# Shaping a minibinder against the thioesterase YigI

The binder covers an exposed strand edge of YigI, a bacterial medium/long-chain acyl-CoA thioesterase, along with the neighbouring helix and loops. In the 64-residue starting design, the binder's fourth strand pairs with that edge through backbone hydrogen bonds, while its helix lies against the target's helix.

Target sequence: MRLLDAGEGWCETEIEIGQQHEQQDGFIHAGVQATMADHSAGTAAATLIRPGQYVLTVEFKINLLRPAKGKQLRCRAEVLRPGKTLTVVESSLLTEKLVSKATVTIAVLDK

Starting binder: MDETVDGPNGTIDVYEDDDNVITFFVYDKKTGDLRIKMSVNVVDPDYKENVVEEMSAAVFEIVQ

Folding the sequences together gives this model.
Amino acid sequence: MRLLDAGEGWCETEIEIGQQHEQQDGFIHAGVQATMADHSAGTAAATLIRPGQYVLTVEFKINLLRPAKGKQLRCRAEVLRPGKTLTVVESSLLTEKLVSKATVTIAVLDK
Amino acid sequence: MDETVDGPNGTIDVYEDDDNVITFFVYDKKTGDLRIKMSVNVVDPDYKENVVEEMSAAVFEIVQ
Repeated sequence: MRLLDAGEGWCETEIEIGQQHEQQDGFIHAGVQATMADHSAGTAAATLIRPGQYVLTVEFKINLLRPAKGKQLRCRAEVLRPGKTLTVVESSLLTEKLVSKATVTIAVLDK
Repeated sequence: MDETVDGPNGTIDVYEDDDNVITFFVYDKKTGDLRIKMSVNVVDPDYKENVVEEMSAAVFEIVQ
């Protein structure tokens, strides 16, 4: 997974899809989508935290909207509600179309 | 609870409700505390049959 771009409260990421990302019938694993959505959401949340803080996912829901197939999977993660202790992020995953969407609740913690 | 998945650092209790939402409750093995709650809504029924395994691996990546 690589970072394409980021700003305050958002990022865009991409995976070049290989066989290790695909289940037996050539669709992108739900686990790949979930991990990408979580990592991208954490990255988006991290754009808003201070040095000495870190992020930790505490709740996650993903809607698998369409069968996911393609050479590239892209994610845009956008903070919906920043907070001192809890930040809510939405991750949208696309091949040529929206294939899944997650709402990720992230704790902001001090080291 | 429909299934329990054991991992190196935690356990996952898996539930499927009447609306085809699969919910994972992930507990820390050392403390027993709930670490993360994950929910998956699946459109394709055949995709759902593989989702528990695929999501279990993702859960352990997410909780590190």

All structures and binding effects here are computed predictions, with no laboratory measurement behind them. Each variant is built on the incumbent, the best design so far, and compared with it. Target residues are marked as such; the rest belong to the binder.

## 1. S39V and N41Q

On the pairing strand, Ser39 touches target Lys61 and Asn41 hydrogen-bonds to target Asn63. The variant scores level with the incumbent and is set aside. Val39 still meets the lysine, Gln41 keeps the hydrogen bond, and the backbone pairing survives, which probably explains the tolerance.

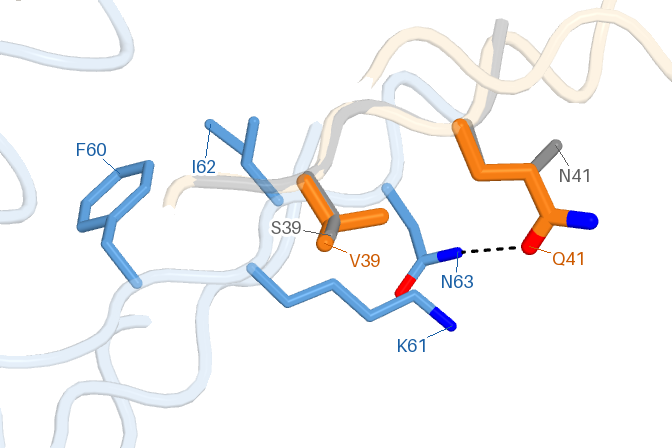
S39V and N41Q beside target Phe60, Lys61, Ile62 and Asn63, with old side chains gray, new ones orange and target residues blue. These views use one predicted model apiece and draw its polar contacts as dashes; some don't hold up in repeat predictions, and the text doesn't count them.

## 2. S39I

Ser39, beside target Lys61, now becomes isoleucine alone. The modelled interaction is essentially unchanged. Ile39 makes the same contacts as serine, so extra hydrophobic bulk appears to offer little here.

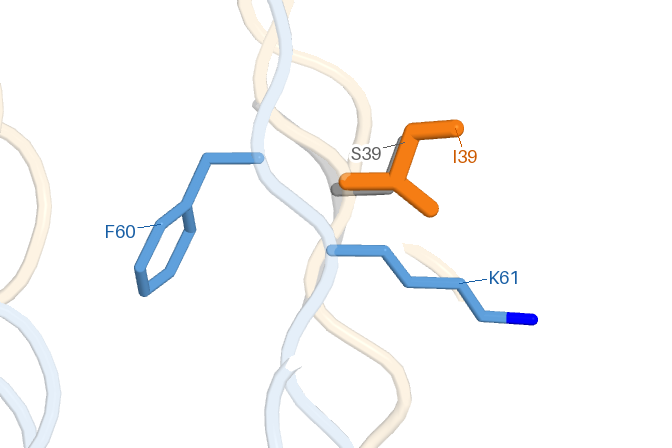
S39I beside target Phe60 and Lys61.

## 3. I36L

Ile36, early in the pairing strand, rests against target Thr57 and Val58. Moving its branch point outward with leucine brings neither a predicted gain nor a loss. Leu36 keeps both neighbours and also reaches target Glu59, a reminder that an added contact need not improve a design.

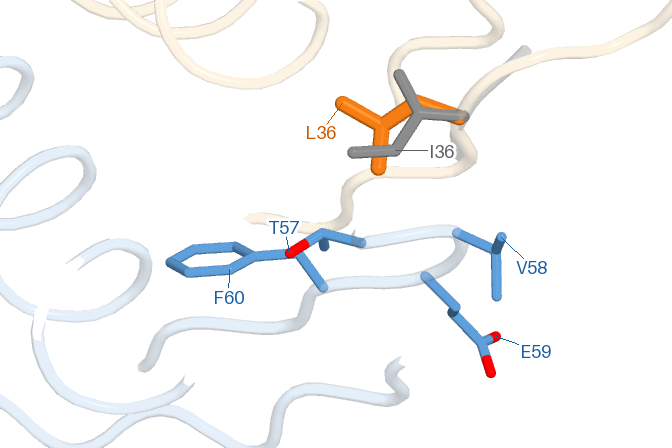
I36L with target Thr57, Val58, Glu59 and Phe60.

## 4. N41H

Histidine replaces Asn41, the strand residue hydrogen-bonded to target Asn63. The variant ties with the incumbent. His41 loses that bond but still touches the asparagine and pairs through its backbone, suggesting that the side-chain bond is dispensable.

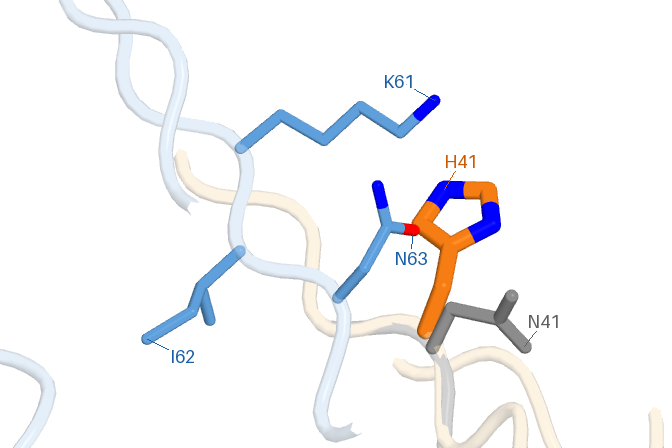
N41H near target Lys61, Ile62 and Asn63.

## 5. V42W and I62K

Val42, at the strand's end, only grazes target Leu64, while the binder's helical Ile62 contacts target Asp38 and Thr57. Changing both leaves the modelled interaction about as strong. Trp42 settles against the leucine and Lys62 forms a salt bridge with the aspartate. The cost of shedding water from those charges may offset the benefit.

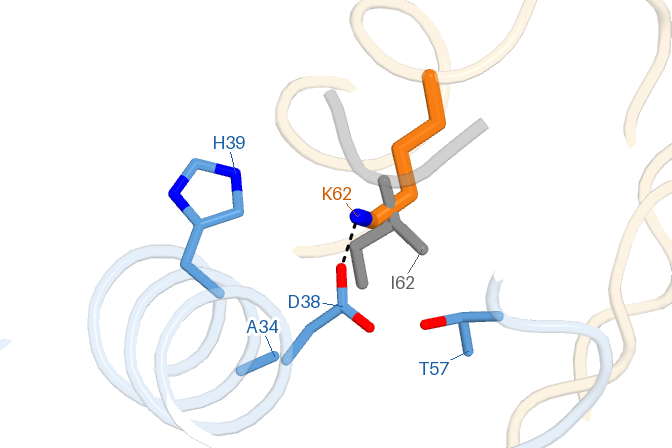
I62K among target Ala34, Asp38, His39 and Thr57.

## 6. V40A and E54S

Strand residue Val40 touches target Ile62 and Leu64, and helix residue Glu54 hydrogen-bonds to target His29 and the backbone of target Ala30. With both shortened, the variant scores about the same, so the starting design remains the incumbent. Ala40 hardly reaches its neighbours, but Ser54 bonds to the backbone of target Gly31, perhaps compensating.

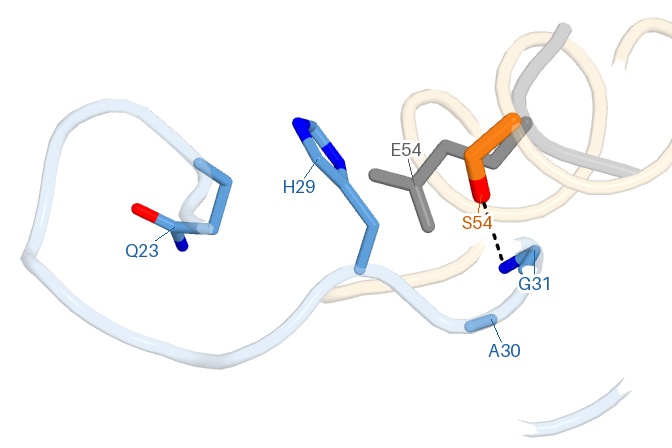
E54S with target Gln23, His29, Ala30 and Gly31.

## 7. M38I

Met38 lies mid-strand against target Phe60. The isoleucine variant scores above the incumbent and replaces it. Ile38 keeps the contact, and the binder's Ile36 and Ile62 now join it around that phenylalanine. The binder's Ile62 also trades target Asp38 and Thr57 for target Thr35. A compact, beta-branched side chain plausibly steadies the strand and lets this hydrophobic cluster close.

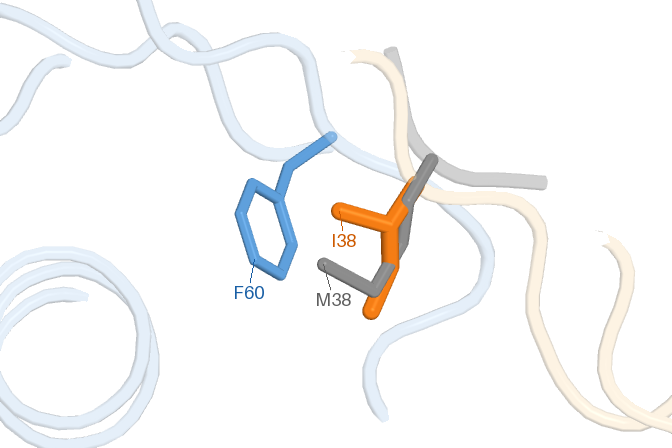
M38I beside target Phe60.

## 8. Y47G

Tyr47, in the loop after the pairing strand, leans on target Leu64. Removing its side chain causes a large predicted loss. The binder can no longer be placed reliably, so new contacts cannot be read. Glycine probably both removes hydrophobic cover and loosens the loop.

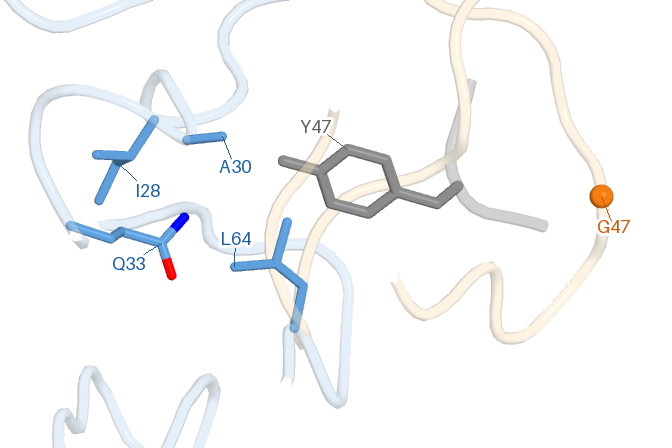
Y47G laid onto the incumbent's pose, with target Ile28, Ala30, Gln33 and Leu64.

## 9. K37H

Lys37 pairs through its backbone with target Val58 and Phe60. With histidine there, the modelled interaction gets weaker. His37 preserves the pairing and adds contact with target Glu59, so the contacts do not explain the loss. Giving up a positive charge near that glutamate is one possible cause.

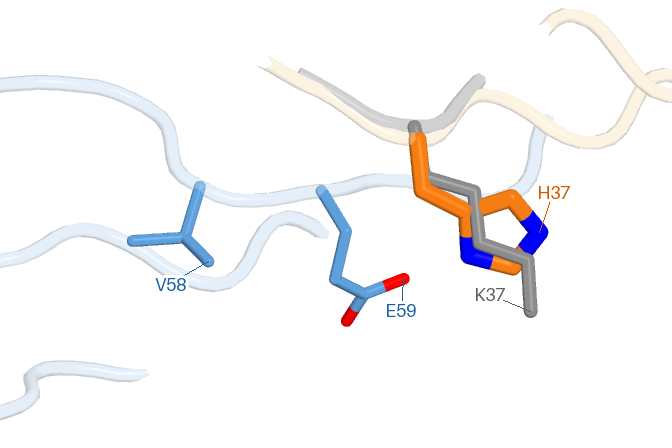
K37H beside target Val58 and Glu59.

## 10. G10A and V43A

Gly10, in the second strand, has no lasting target contact. Loop residue Val43 touches target Leu65 and shares a backbone hydrogen bond with target Leu64. The pair of changes gives a predicted gain, and both are carried forward. Contacts stay the same; a smaller residue may suit the strand's exit, though this variant cannot divide the credit.

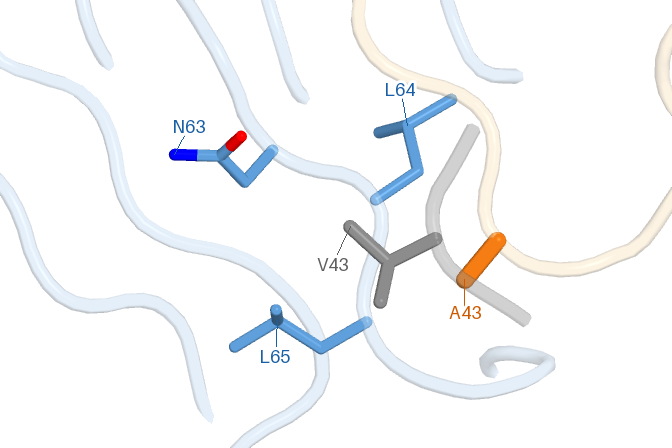
V43A with target Asn63, Leu64 and Leu65.

## 11. I36Q

In the incumbent, Ile36 touches target Thr57, Val58 and Phe60. The glutamine variant scores far below it and has no dependable binding geometry. Since leucine is tolerated in variant 3, the likely problem is placing a polar amide in a hydrophobic cluster.

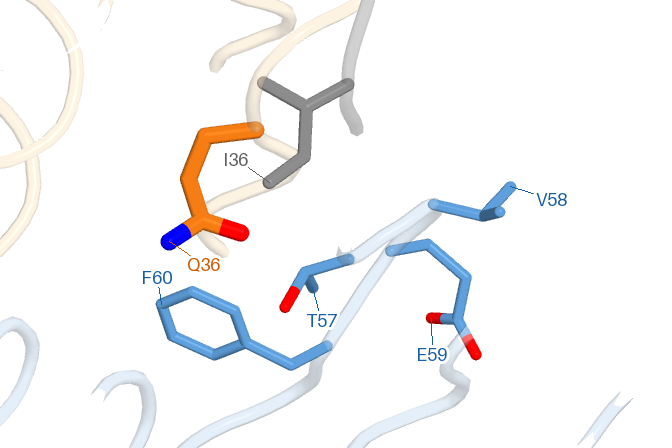
I36Q laid onto the incumbent's pose, with target Thr57, Val58, Glu59 and Phe60.

## 12. Y47F

This change removes the hydroxyl from Tyr47, the loop residue against target Leu64. The prediction hardly moves, and tyrosine stays. Phe47 shifts to target Phe27 and Pro67, suggesting that the hydroxyl is unnecessary and that the ring has more than one acceptable resting place.

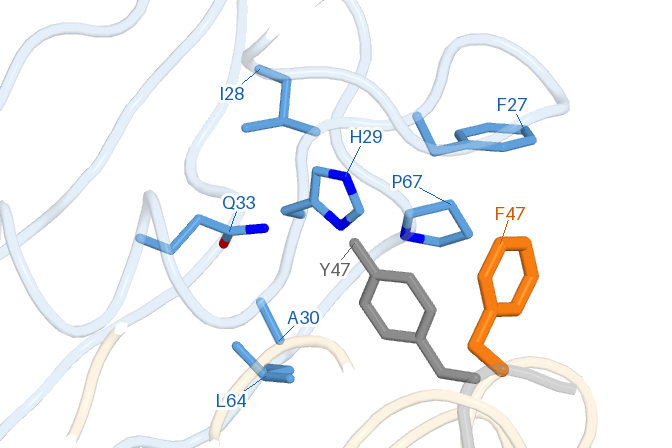
Y47F amid target Phe27, Ile28, His29, Ala30, Gln33, Leu64 and Pro67.

## 13. I38L and A43L

Ile38 contacts target Phe60, and Ala43 contacts target Leu65. Leucine at both positions produces a predicted loss. Each retains its partners, while Asp46 and Tyr47 reach target Phe27 and Tyr47 hydrogen-bonds to target Gln33. Lost beta-branching in the strand or a displaced loop could be responsible.

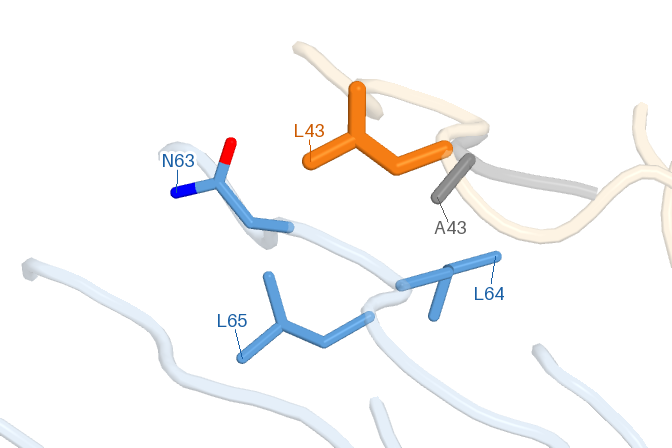
A43L with target Asn63, Leu64 and Leu65.

## 14. S39T

Ser39 pairs with target Phe60 and Ile62 and touches target Lys61. With threonine, the modelled interaction gets stronger, making this the new incumbent. The contacts are identical and offer no explanation. Because valine and isoleucine bring no gain on the starting design, the advantage may lie in combining a strand-favoring branch with a hydroxyl.

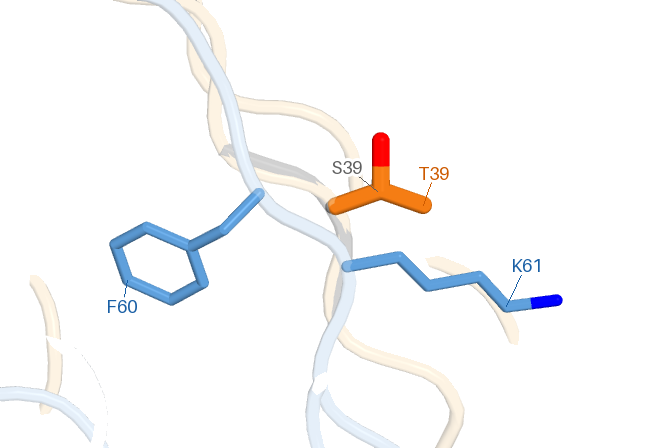
S39T beside target Phe60 and Lys61.

## 15. A43V

Ala43, against target Leu65, returns to valine while Ala10 stays. The variant scores below the incumbent. Val43 adds packing with target Leu64, but neighbouring Asp44 loses its backbone bond to that residue and its contacts with target Arg66 and Pro67. This isolates a preference for alanine, probably because more bulk pushes the loop out of position.

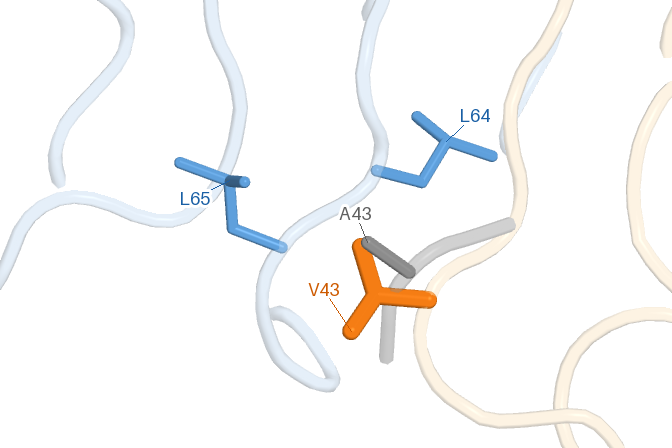
A43V beside target Leu64 and Leu65.

## 16. I36L and I38M

Ile36 and Ile38 both meet target Phe60, and Ile36 also touches target Thr57. Replacing them together brings a large predicted loss, with no trustworthy placement of the binder. The same leucine and methionine are tolerated together in variant 3, so their effect seems to depend on the surrounding design. Here they may disrupt the cluster around the phenylalanine.

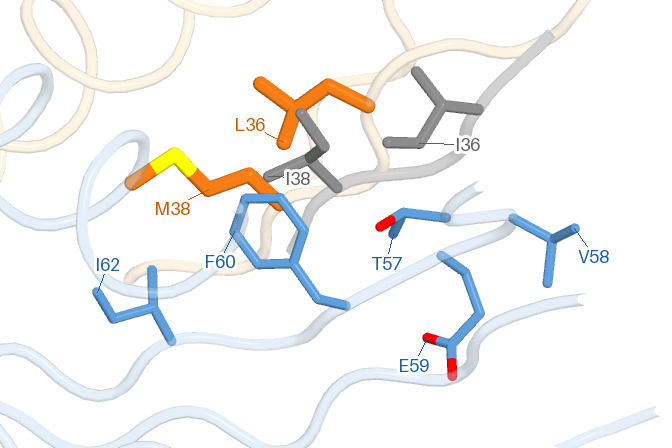
I36L and I38M laid onto the incumbent's pose, with target Thr57, Val58, Glu59, Phe60 and Ile62.

## 17. I38M and T39I

Strand neighbours Ile38 and Thr39 contact target Phe60 and Lys61, respectively. The modelled interaction gets much weaker when both change. The new residues hold those contacts, but Ile36 leaves target Phe60 and Glu49 leaves target Gln23. Each change removes a residue favored on its own, so both probably contribute.

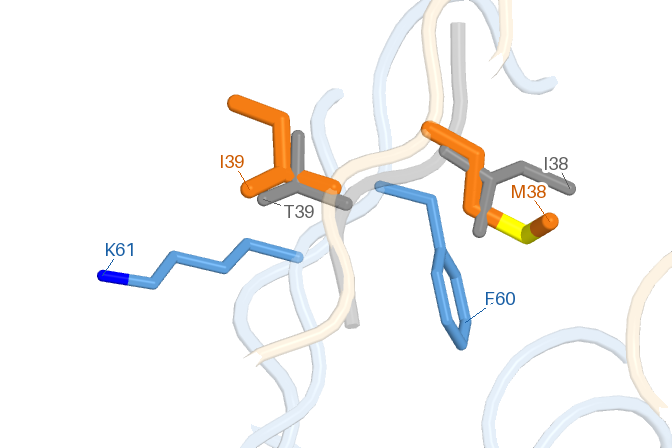
I38M and T39I beside target Phe60 and Lys61.

## 18. I36L and A43V

Ile36 sits against target Thr57 and Phe60, and Ala43 against target Leu65. This combination scores below the incumbent. Leu36 exchanges target Phe60 for target Val58, and with Val43 present, Asp44 again loses its backbone bond to target Leu64. Valine alone gives a predicted loss, so leucine's share is uncertain.

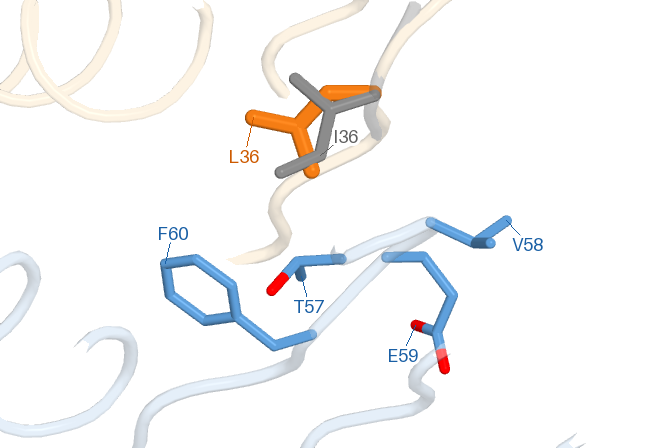
I36L with target Thr57, Val58, Glu59 and Phe60.

## 19. Y47I and E54Y

Loop residue Tyr47 touches target Leu64, while helix residue Glu54 contacts target His29 and Ala30, bonding to the latter's backbone. The result is a predicted gain, and both changes are kept. Ile47 spans target Leu64, Arg66 and Pro67, and Tyr54 lies against target Gln23 and His29.

The loop's contacts also shift. Glu49 takes over the bond to target Ala30, the Lys48 backbone bonds to target Gln23, and Asp44 releases target Leu64, Arg66 and Pro67. A better fit against the target's loops may explain the gain, but neither change is isolated.

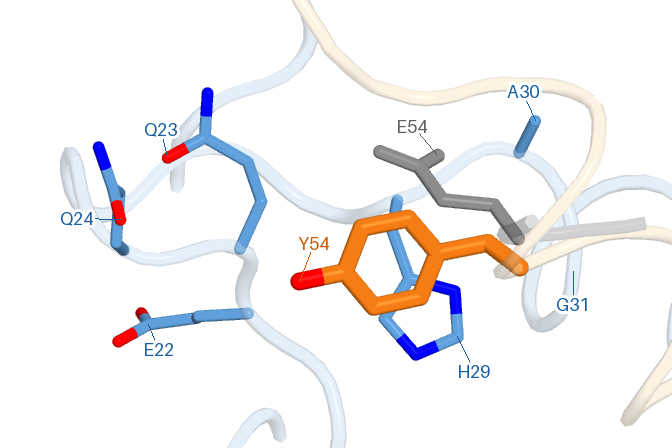
E54Y among target Glu22, Gln23, Gln24, His29, Ala30 and Gly31.

## What YigI wants from a binder

Variant 19 is the best design overall and scores far above the start. It carries G10A, M38I, S39T, V43A, Y47I and E54Y.

Final binder: MDETVDGPNATIDVYEDDDNVITFFVYDKKTGDLRIKITVNVADPDIKENVVEYMSAAVFEIVQ

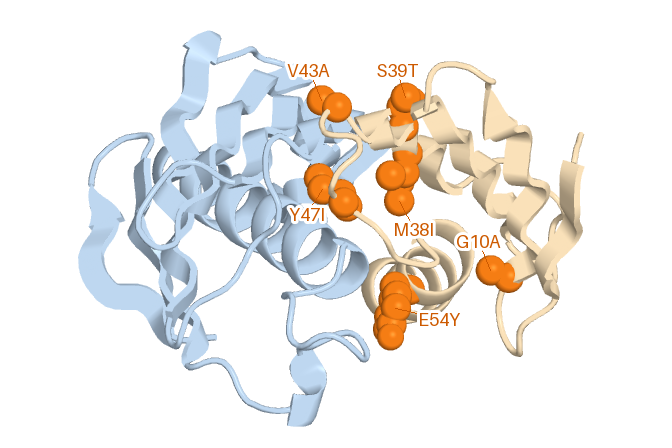
The whole final complex, with the target pale blue, the binder pale orange and side chains that differ from the start as orange spheres.

The predictions favor a strand whose backbone, at binder positions 37, 39, 41 and the adjoining 43, pairs with the target edge from Val58 to Leu64. They prefer isoleucine at 36 and 38, clustered with the binder's Ile62 around target Phe60. Lysine fares better than histidine at 37, threonine is preferred at 39, and a small alanine suits 43. Position 41 accepts other polar residues, at least in the starting design.

Beyond the strand, the predictions favor a substantial hydrophobic side chain at 47, with Ile47 plus Tyr54 the best combination tried. They argue against glutamine at 36, a return to methionine at 38, extra bulk at 43 and glycine at 47.